# Designing a minibinder against Nitzschia uL22c

The target was large ribosomal subunit protein uL22c from Nitzschia.

Target sequence: MMTQQYYKAIIKYVKMSPLKIRRVINQIRGCSYENALMIIRFLPYRATKPIWKLINSAVANAVYQKKLDKKKLFITQIFVNEGPKLKKLRFRAKGKTNKVLKPTSHITIALKEQI

Starting binder: NDDEATEEEMIEAKKIISELIELLEIYKERMEEEGDDEEDIQQVQGIIEVLEELKGMKLSKRMIQILKTPLTIMKILLED

A model of the two together, with the target as the first chain:
Amino acid sequence: MMTQQYYKAIIKYVKMSPLKIRRVINQIRGCSYENALMIIRFLPYRATKPIWKLINSAVANAVYQKKLDKKKLFITQIFVNEGPKLKKLRFRAKGKTNKVLKPTSHITIALKEQI
Amino acid sequence: NDDEATEEEMIEAKKIISELIELLEIYKERMEEEGDDEEDIQQVQGIIEVLEELKGMKLSKRMIQILKTPLTIMKILLED
Repeated sequence: MMTQQYYKAIIKYVKMSPLKIRRVINQIRGCSYENALMIIRFLPYRATKPIWKLINSAVANAVYQKKLDKKKLFITQIFVNEGPKLKKLRFRAKGKTNKVLKPTSHITIALKEQI
Repeated sequence: NDDEATEEEMIEAKKIISELIELLEIYKERMEEEGDDEEDIQQVQGIIEVLEELKGMKLSKRMIQILKTPLTIMKILLED
């Protein structure tokens, strides 16, 4: 029996490079949402925080908006794209400032109900 | 059916958890030596505390299988 419903969510402007995020999301692609949360719970990476937020928010919205059964939700897609770099100012000697570019990322997740 | 672990699986689970805790303690010690943010260090300590609690509990076969993933990752991370 094929699943009929799909929920997508995105978190934008995460202040972290895509590389750091990919090392976490590669471990959870294809897992149930419950297993994914348990795997990342025990990883010491900073990237687990935004991914944890995204998964929980996406599951809650999938249940609330689409009436999906949260016990059956799987992560069918999860990927990260490079976002714009953010300018930050840094003081230098002699009162000068420099611009420093900090990477950002956009993380997309797709949840599907397995029947 | 519940996915309850056998006695042999529970023995294996306790070894997995103990090894994972040991590796996380080493990782935390390196963070302390490098002067990492206290928030990040405390996050790792929180993981260790949850694992210590799990050592005293009956676990499902699913949980035991899940714990193998972070153990493998930590071994690679620390052992080169």

All structures and binding effects described here came from computational prediction, with none measured in a laboratory.

## The binder's second and third helices

The first candidate combined V44N and L51P in helix 2 with R62S in helix 3, and was computed to bind worse than the starting sequence. The binder's Leu51 had rested against the target's Phe42, and its Arg62 had formed a salt bridge with the target's Glu34. Both contacts vanished, Asn44 only grazed the target, and the binder shifted so that helix 1 met Phe42 in place of helix 2. Proline disrupts helices, making it a plausible but unproven cause.

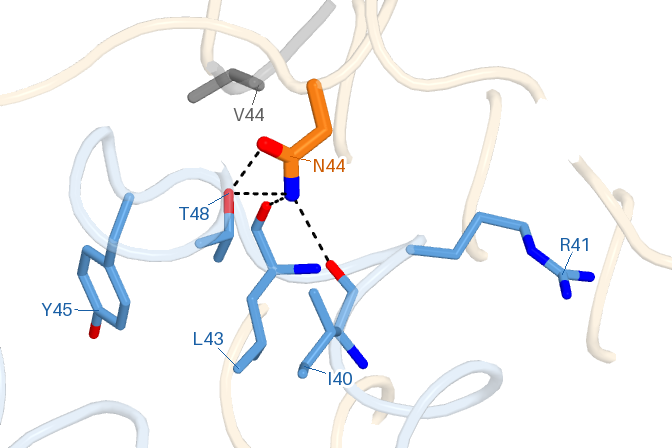
V44N near the target's Arg41, Leu43 and Tyr45, with the old binder laid onto the new pose (old side chain gray, new one orange, target residues blue). In every panel, a dashed line is a polar contact in that particular model; the discussion ignores those that don't recur across predictions.

In silico, L54V in helix 2 left affinity about the same. The shorter valine no longer reached the target's Phe42, while the binder's Thr69 and Leu77 found the target's Ile39 and Tyr45, perhaps compensating. The starting sequence remained the parent sequence.

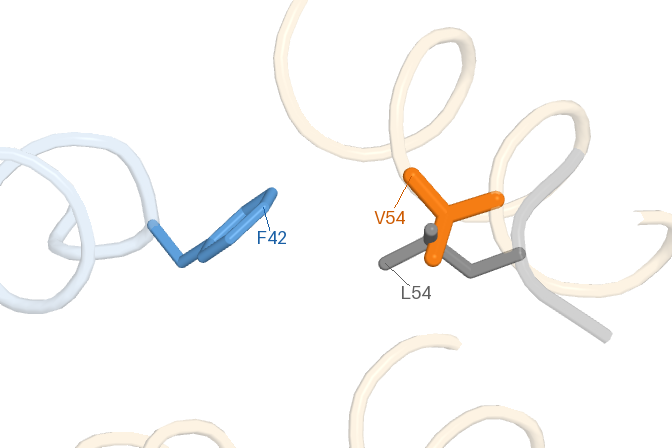
L54V beside the target's Phe42.

Together, Q43N in helix 2 and I73V in helix 3 were predicted to favor binding. Valine kept isoleucine's contacts with the target's Gln27, Leu43 and Tyr45, and asparagine gave up the faint ones glutamine had made. The binder's Thr69 and Leu77 again engaged the target, but that had also happened without benefit in L54V, so the contacts left the gain unexplained. This became the parent sequence.

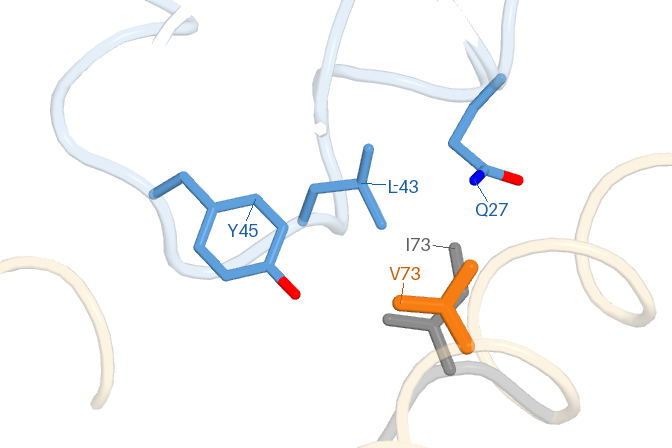
I73V with the target's Gln27, Leu43 and Tyr45.

## Across the helical face

Introduced into the parent sequence, Y27S in helix 1 and L77F in helix 3 produced a predicted loss in binding. Serine hardly reached the target's Pro44, which the tyrosine ring had covered, and phenylalanine lay against the target's Arg23 where leucine had met Tyr45. Either change could have loosened the fit, and neither was kept.

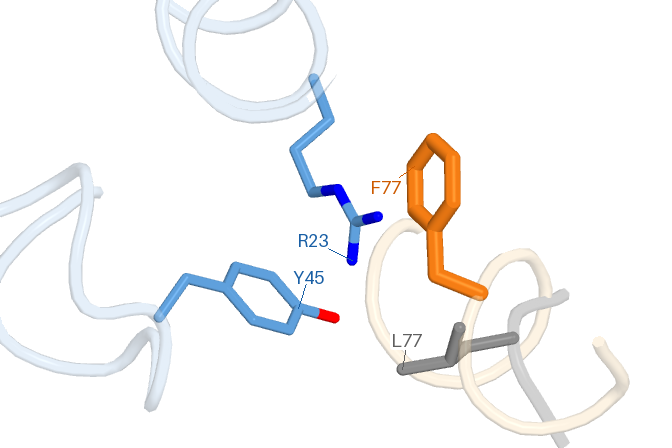
L77F with the target's Arg23 and Tyr45.

Following L24H, V50L and T72K, one swap in each helix, the target was expected to be bound better. The binder's His24 traded leucine's contact with the target's Pro44 for a hydrogen bond to the Phe42 backbone. Leu50 reached the target's Arg41 as well as Phe42, while Lys72 just brushed its Gln27. The hydrogen bond and longer reach both looked useful, though their effects could not be separated. All three swaps entered the parent sequence.

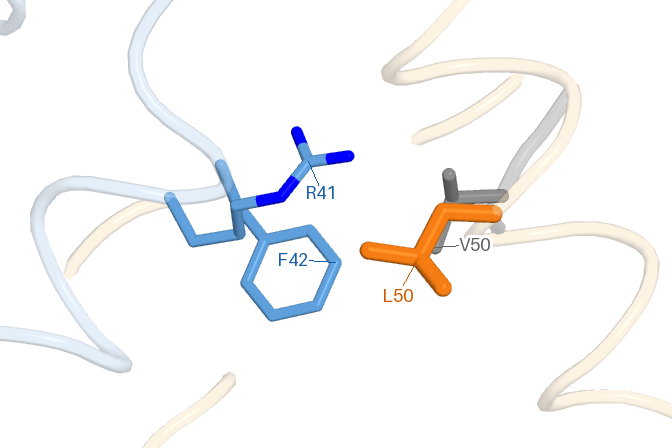
V50L against the target's Arg41 and Phe42.

The candidate carrying L67V, M74F and L77V, all in helix 3, was modelled as a far weaker binder and dropped. The original side chains had touched the target's Phe42, Pro44 and Tyr45, respectively, and now no reliable complex emerged. Every replacement was hydrophobic, suggesting that shape mattered too, or that valine's low helix propensity had a cost.

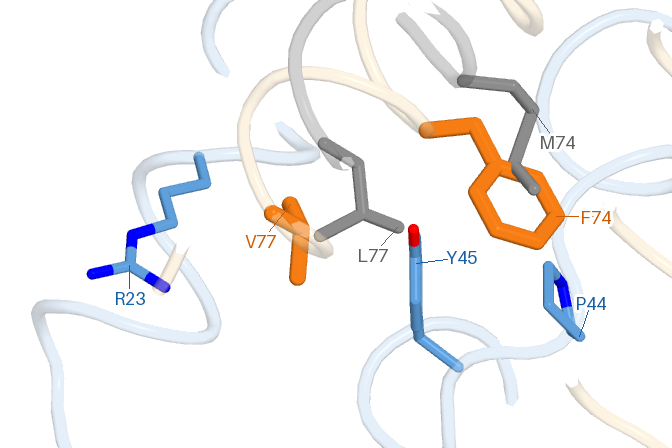
M74F and L77V near the target's Arg23, Pro44 and Tyr45.

The computed effect of D40Q and L54F, both in helix 2, was roughly flat. Glutamine stayed against the target's Arg46 but, being uncharged, lost aspartate's salt bridge. Phenylalanine added the target's Met38 to the existing Phe42 contact. The changes may have cancelled or simply mattered little, and the parent sequence stood.

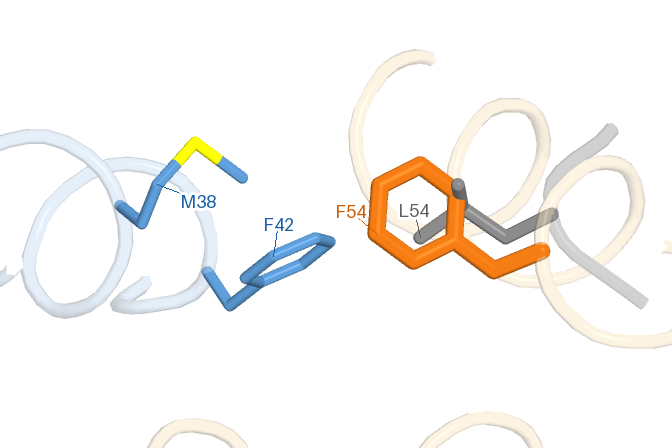
L54F with the target's Met38 and Phe42.

In silico, H24L, L51V and V73Q, spread over the three helices, also left affinity little changed. Leu24 lost histidine's hydrogen bond to the target, Val51 still touched the target's Phe42, and Gln73 stayed against its Gln27 and Leu43 while hydrogen bonding to Tyr45. One polar contact may have offset the other. None of the swaps was retained.

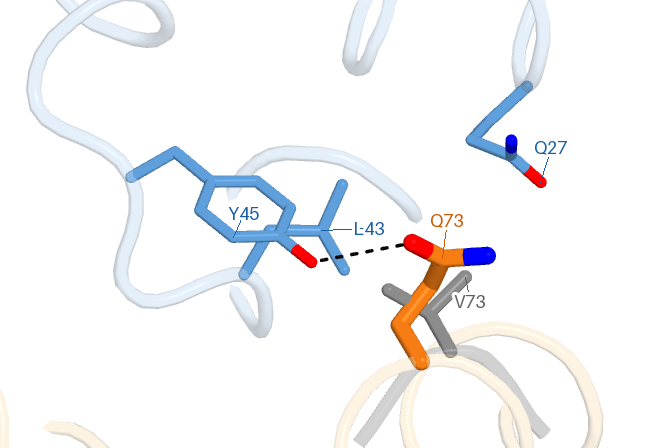
V73Q among the target's Gln27, Leu43 and Tyr45.

## Helix 3 and its neighbors

On its own, the reversal V73I in helix 3 was predicted to favor binding, and it joined the parent sequence. Isoleucine kept the target's Gln27 and Leu43 and exchanged Tyr45 for Val24, plausibly filling this largely nonpolar patch better. Elsewhere, the binder's Asn43 hydrogen bonded to the target's Tyr45 backbone, and its Asp36 took over from Asp40 in pairing with the target's Arg46. In hindsight, Q43N may have driven the earlier gain, though the surrounding sequence had since changed.

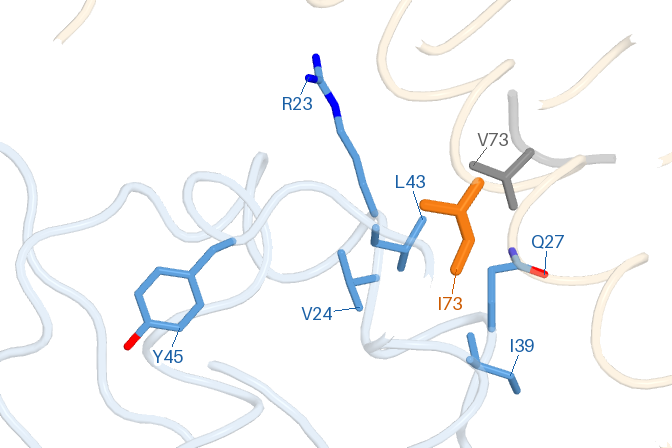
V73I near the target's Val24, Gln27, Leu43 and Tyr45.

Introduced alone, L67K in helix 3 produced a large predicted loss and was discarded. Lysine still lay against the target's Phe42, but the binder's recently gained Asn43 hydrogen bond and Asp36 salt bridge disappeared. Burying a charge where leucine had sat was probably costly, even with the contact preserved.

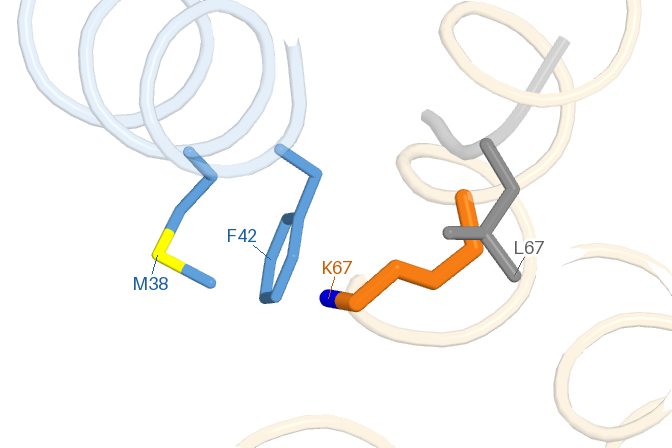
L67K beside the target's Met38 and Phe42.

Following R62Y in helix 3, the target was expected to be bound about as well as before. Tyrosine preserved arginine's hydrogen bond to the target's Asn35 and added some packing there. A positive charge seemed unnecessary at this position, but the parent sequence kept arginine.

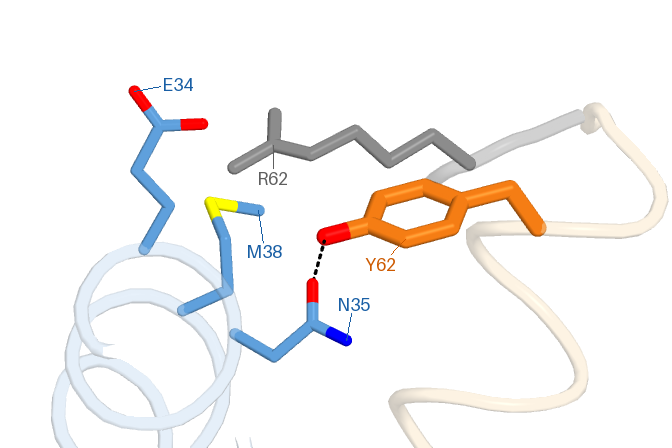
R62Y near the target's Glu34, Asn35 and Met38.

## Around the target's Phe42 and Leu43

The candidate with I47W and L50M in helix 2 appeared far weaker in the model and was set aside. The binder's Ile47 had nestled against the target's Phe42 and Leu43, whereas tryptophan met only Arg41. Methionine lost leucine's hold on the target's Arg41 and Phe42. The bulky indole may not have fitted, although this pairing could not establish that.

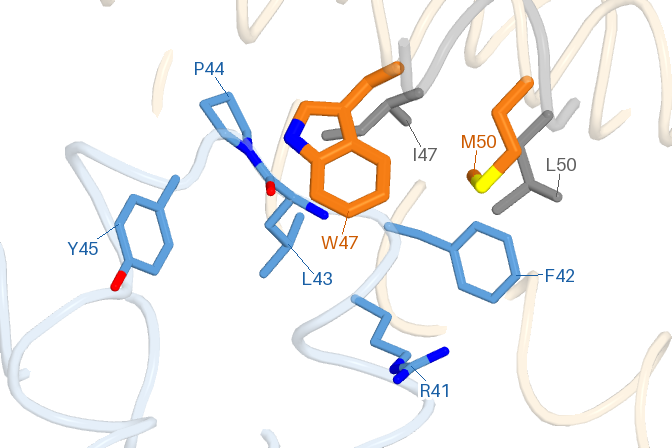
I47W and L50M facing the target's stretch from Arg41 to Tyr45.

The computed effect of I47V in helix 2, with P70A and M74L in helix 3, was positive for binding. Val47 retained only the target's Phe42, Ala70 retained only its Leu43, and Leu74 matched methionine's contacts with Leu43 and Pro44. Meanwhile, the binder's Ile66, Ile76 and Glu79 gained contacts with the target's Phe42, Val24 and Lys20, respectively. Smaller side chains and a helix freed of proline may have allowed closer seating. The trio entered the parent sequence.

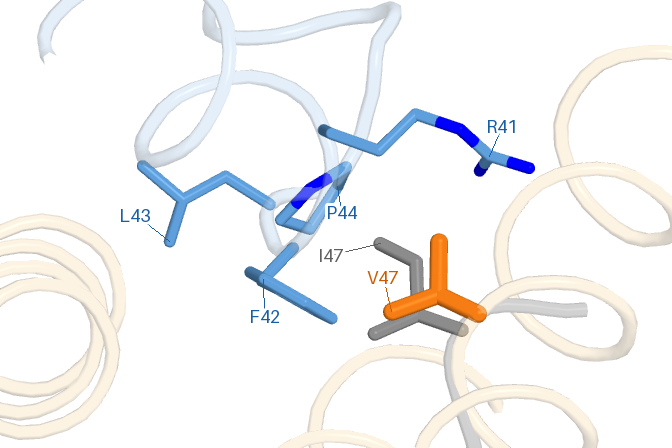
I47V beside the target's Arg41, Phe42, Leu43 and Pro44.

In silico, D36E in the loop before helix 2, with Q65R and A70S in helix 3, made little difference to affinity. Glutamate maintained the salt bridge to the target's Arg46, and binder position 65 stayed out of contact. Serine, still small, kept the target's Leu43 and added a hydrogen bond to its Ile39 backbone. The parent sequence was unchanged.

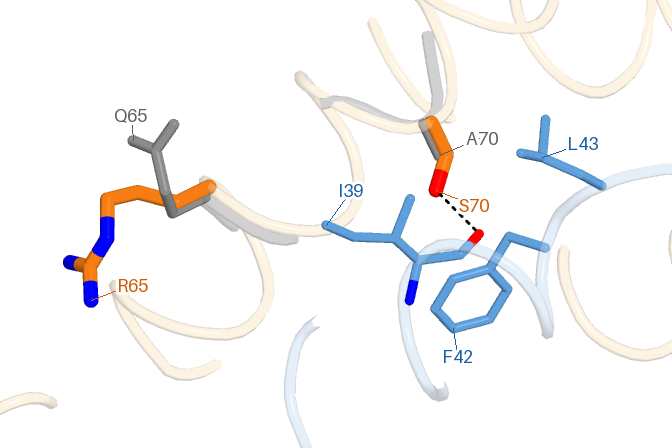
A70S and Q65R near the target's Ile39, Phe42 and Leu43.

A70V and I73T in helix 3, plus E79Q in the tail, were predicted to disfavor binding strongly and were dropped. Valine met the target's Ile39 and Phe42 instead of Leu43, and threonine hydrogen bonded to its Gln27 but lost Val24. Glutamine gave up both the salt bridge to the target's Arg23 and the backbone hydrogen bond to Lys20. Crowding, poorer packing and lost charge could each have contributed.

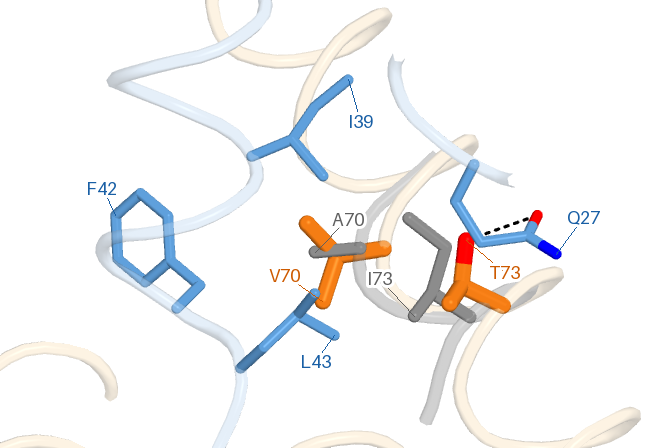
I73T and A70V with the target's Gln27, Ile39, Phe42 and Leu43, the old binder laid onto the new pose.

Introduced together in helix 3, I66Q, L67R and L74K produced a steep predicted loss, so none was kept. The original residues had covered the target's Met38, Ile39, Phe42, Leu43 and Pro44, and the candidate could not be placed with confidence. Polar and charged groups were likely poor partners for that greasy surface, echoing L67K.

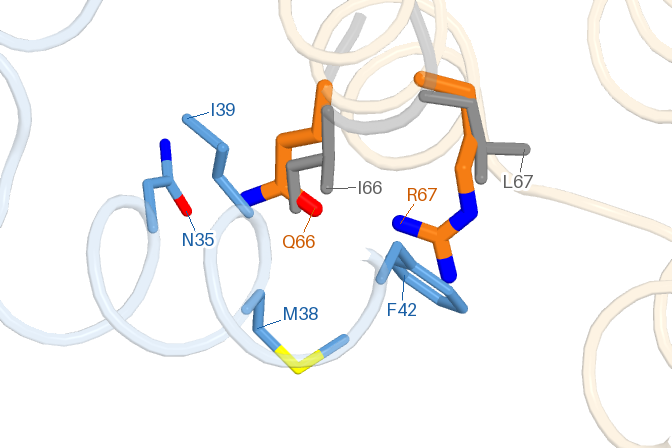
I66Q and L67R, laid onto the earlier design's pose, near the target's Asn35, Met38, Ile39 and Phe42.

## Helix 2, the loops and the rim

Following L50M alone in helix 2, the target was expected to be bound much as before, and leucine stayed. Methionine lost the target's Arg41 but held Phe42. That tolerance pointed to tryptophan as the likelier problem in the earlier pairing, albeit in a different parent sequence.

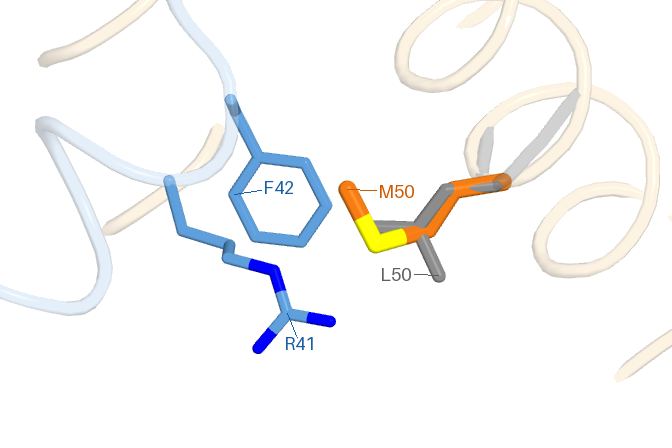
L50M with the target's Arg41 and Phe42.

The loop candidate D36T, modelled with the target, seemed no different as a binder and was not adopted. Threonine replaced the salt bridge to the target's Arg46 with a hydrogen bond and packing, so a neutral polar partner apparently sufficed.

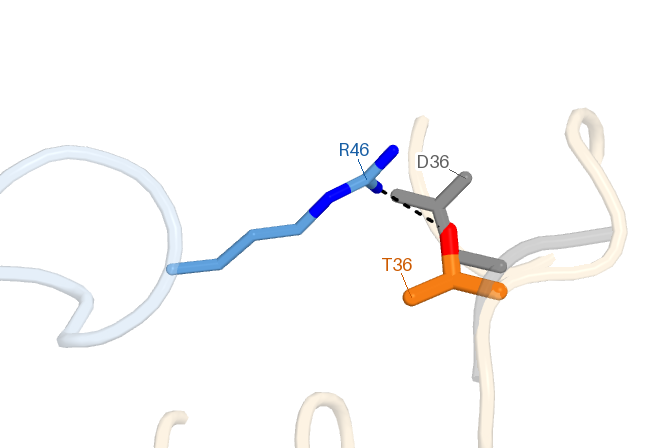
D36T beside the target's Arg46.

The computed effect of D2P near the N-terminus, with K72T and L74I in helix 3, was essentially flat. Binder position 2 remained out of contact, and threonine touched the target's Gln27 as lysine had. Isoleucine lost the target's Leu43 but kept Pro44, which was perhaps enough. The parent sequence stood.

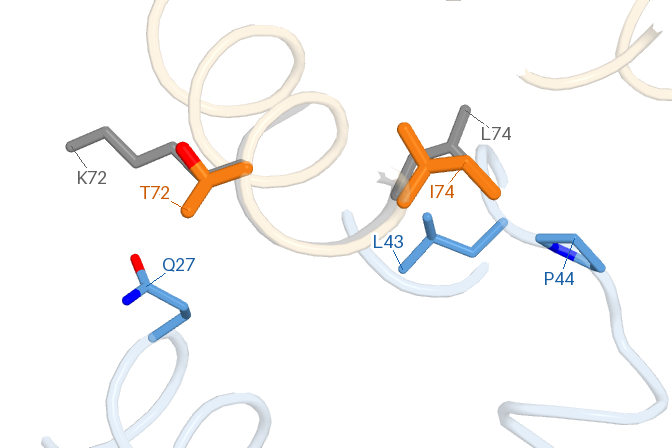
L74I and K72T with the target's Gln27, Leu43 and Pro44.

## The whole interface

The best design carried L24H, Q43N, I47V, V50L, P70A, T72K and M74L. It was predicted to bind far better than the starting binder, with a confidently modelled interface.

Final binder: NDDEATEEEMIEAKKIISELIELHEIYKERMEEEGDDEEDIQNVQGVIELLEELKGMKLSKRMIQILKTALKILKILLED

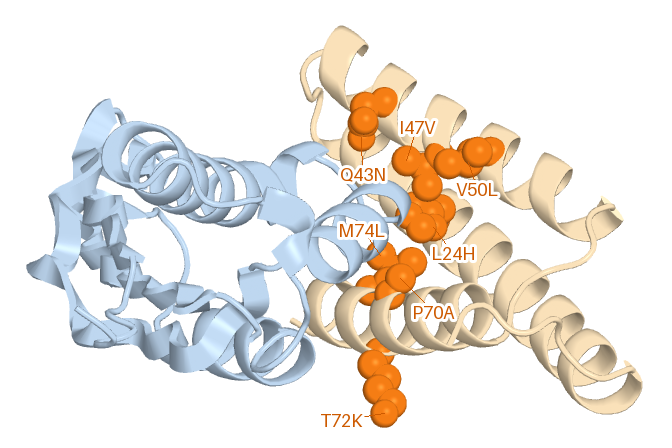
The final complex, with the target pale blue, the binder pale orange and side chains that differ from the start as orange spheres.

The predictions favored a hydrophobic cradle for the target's Phe42, built from the binder's Val47, Leu50, Leu51, Leu54, Met63, Ile66 and Leu67. Along helix 3, they favored a small residue at 70, isoleucine over valine at 73 and an aliphatic side chain at 74, together covering the target's Val24, Leu43 and Pro44.

Polar contacts lay around this core. The binder's His24 and Asn43 hydrogen bonded to the target's backbone, while its Asp36 and Glu79 paired with the target's Arg46 and Arg23. Binder positions 36 and 62 accepted neutral hydrogen-bonding residues, and 50 and 54 tolerated other hydrophobic ones.

The clearest thing to avoid was a positive charge at binder position 67. With less certainty, because the swaps came in groups, the predictions also argued against tryptophan at 47, proline at 51, valine at 70, polar residues at 66 and 74, and giving up Tyr27 or Leu77.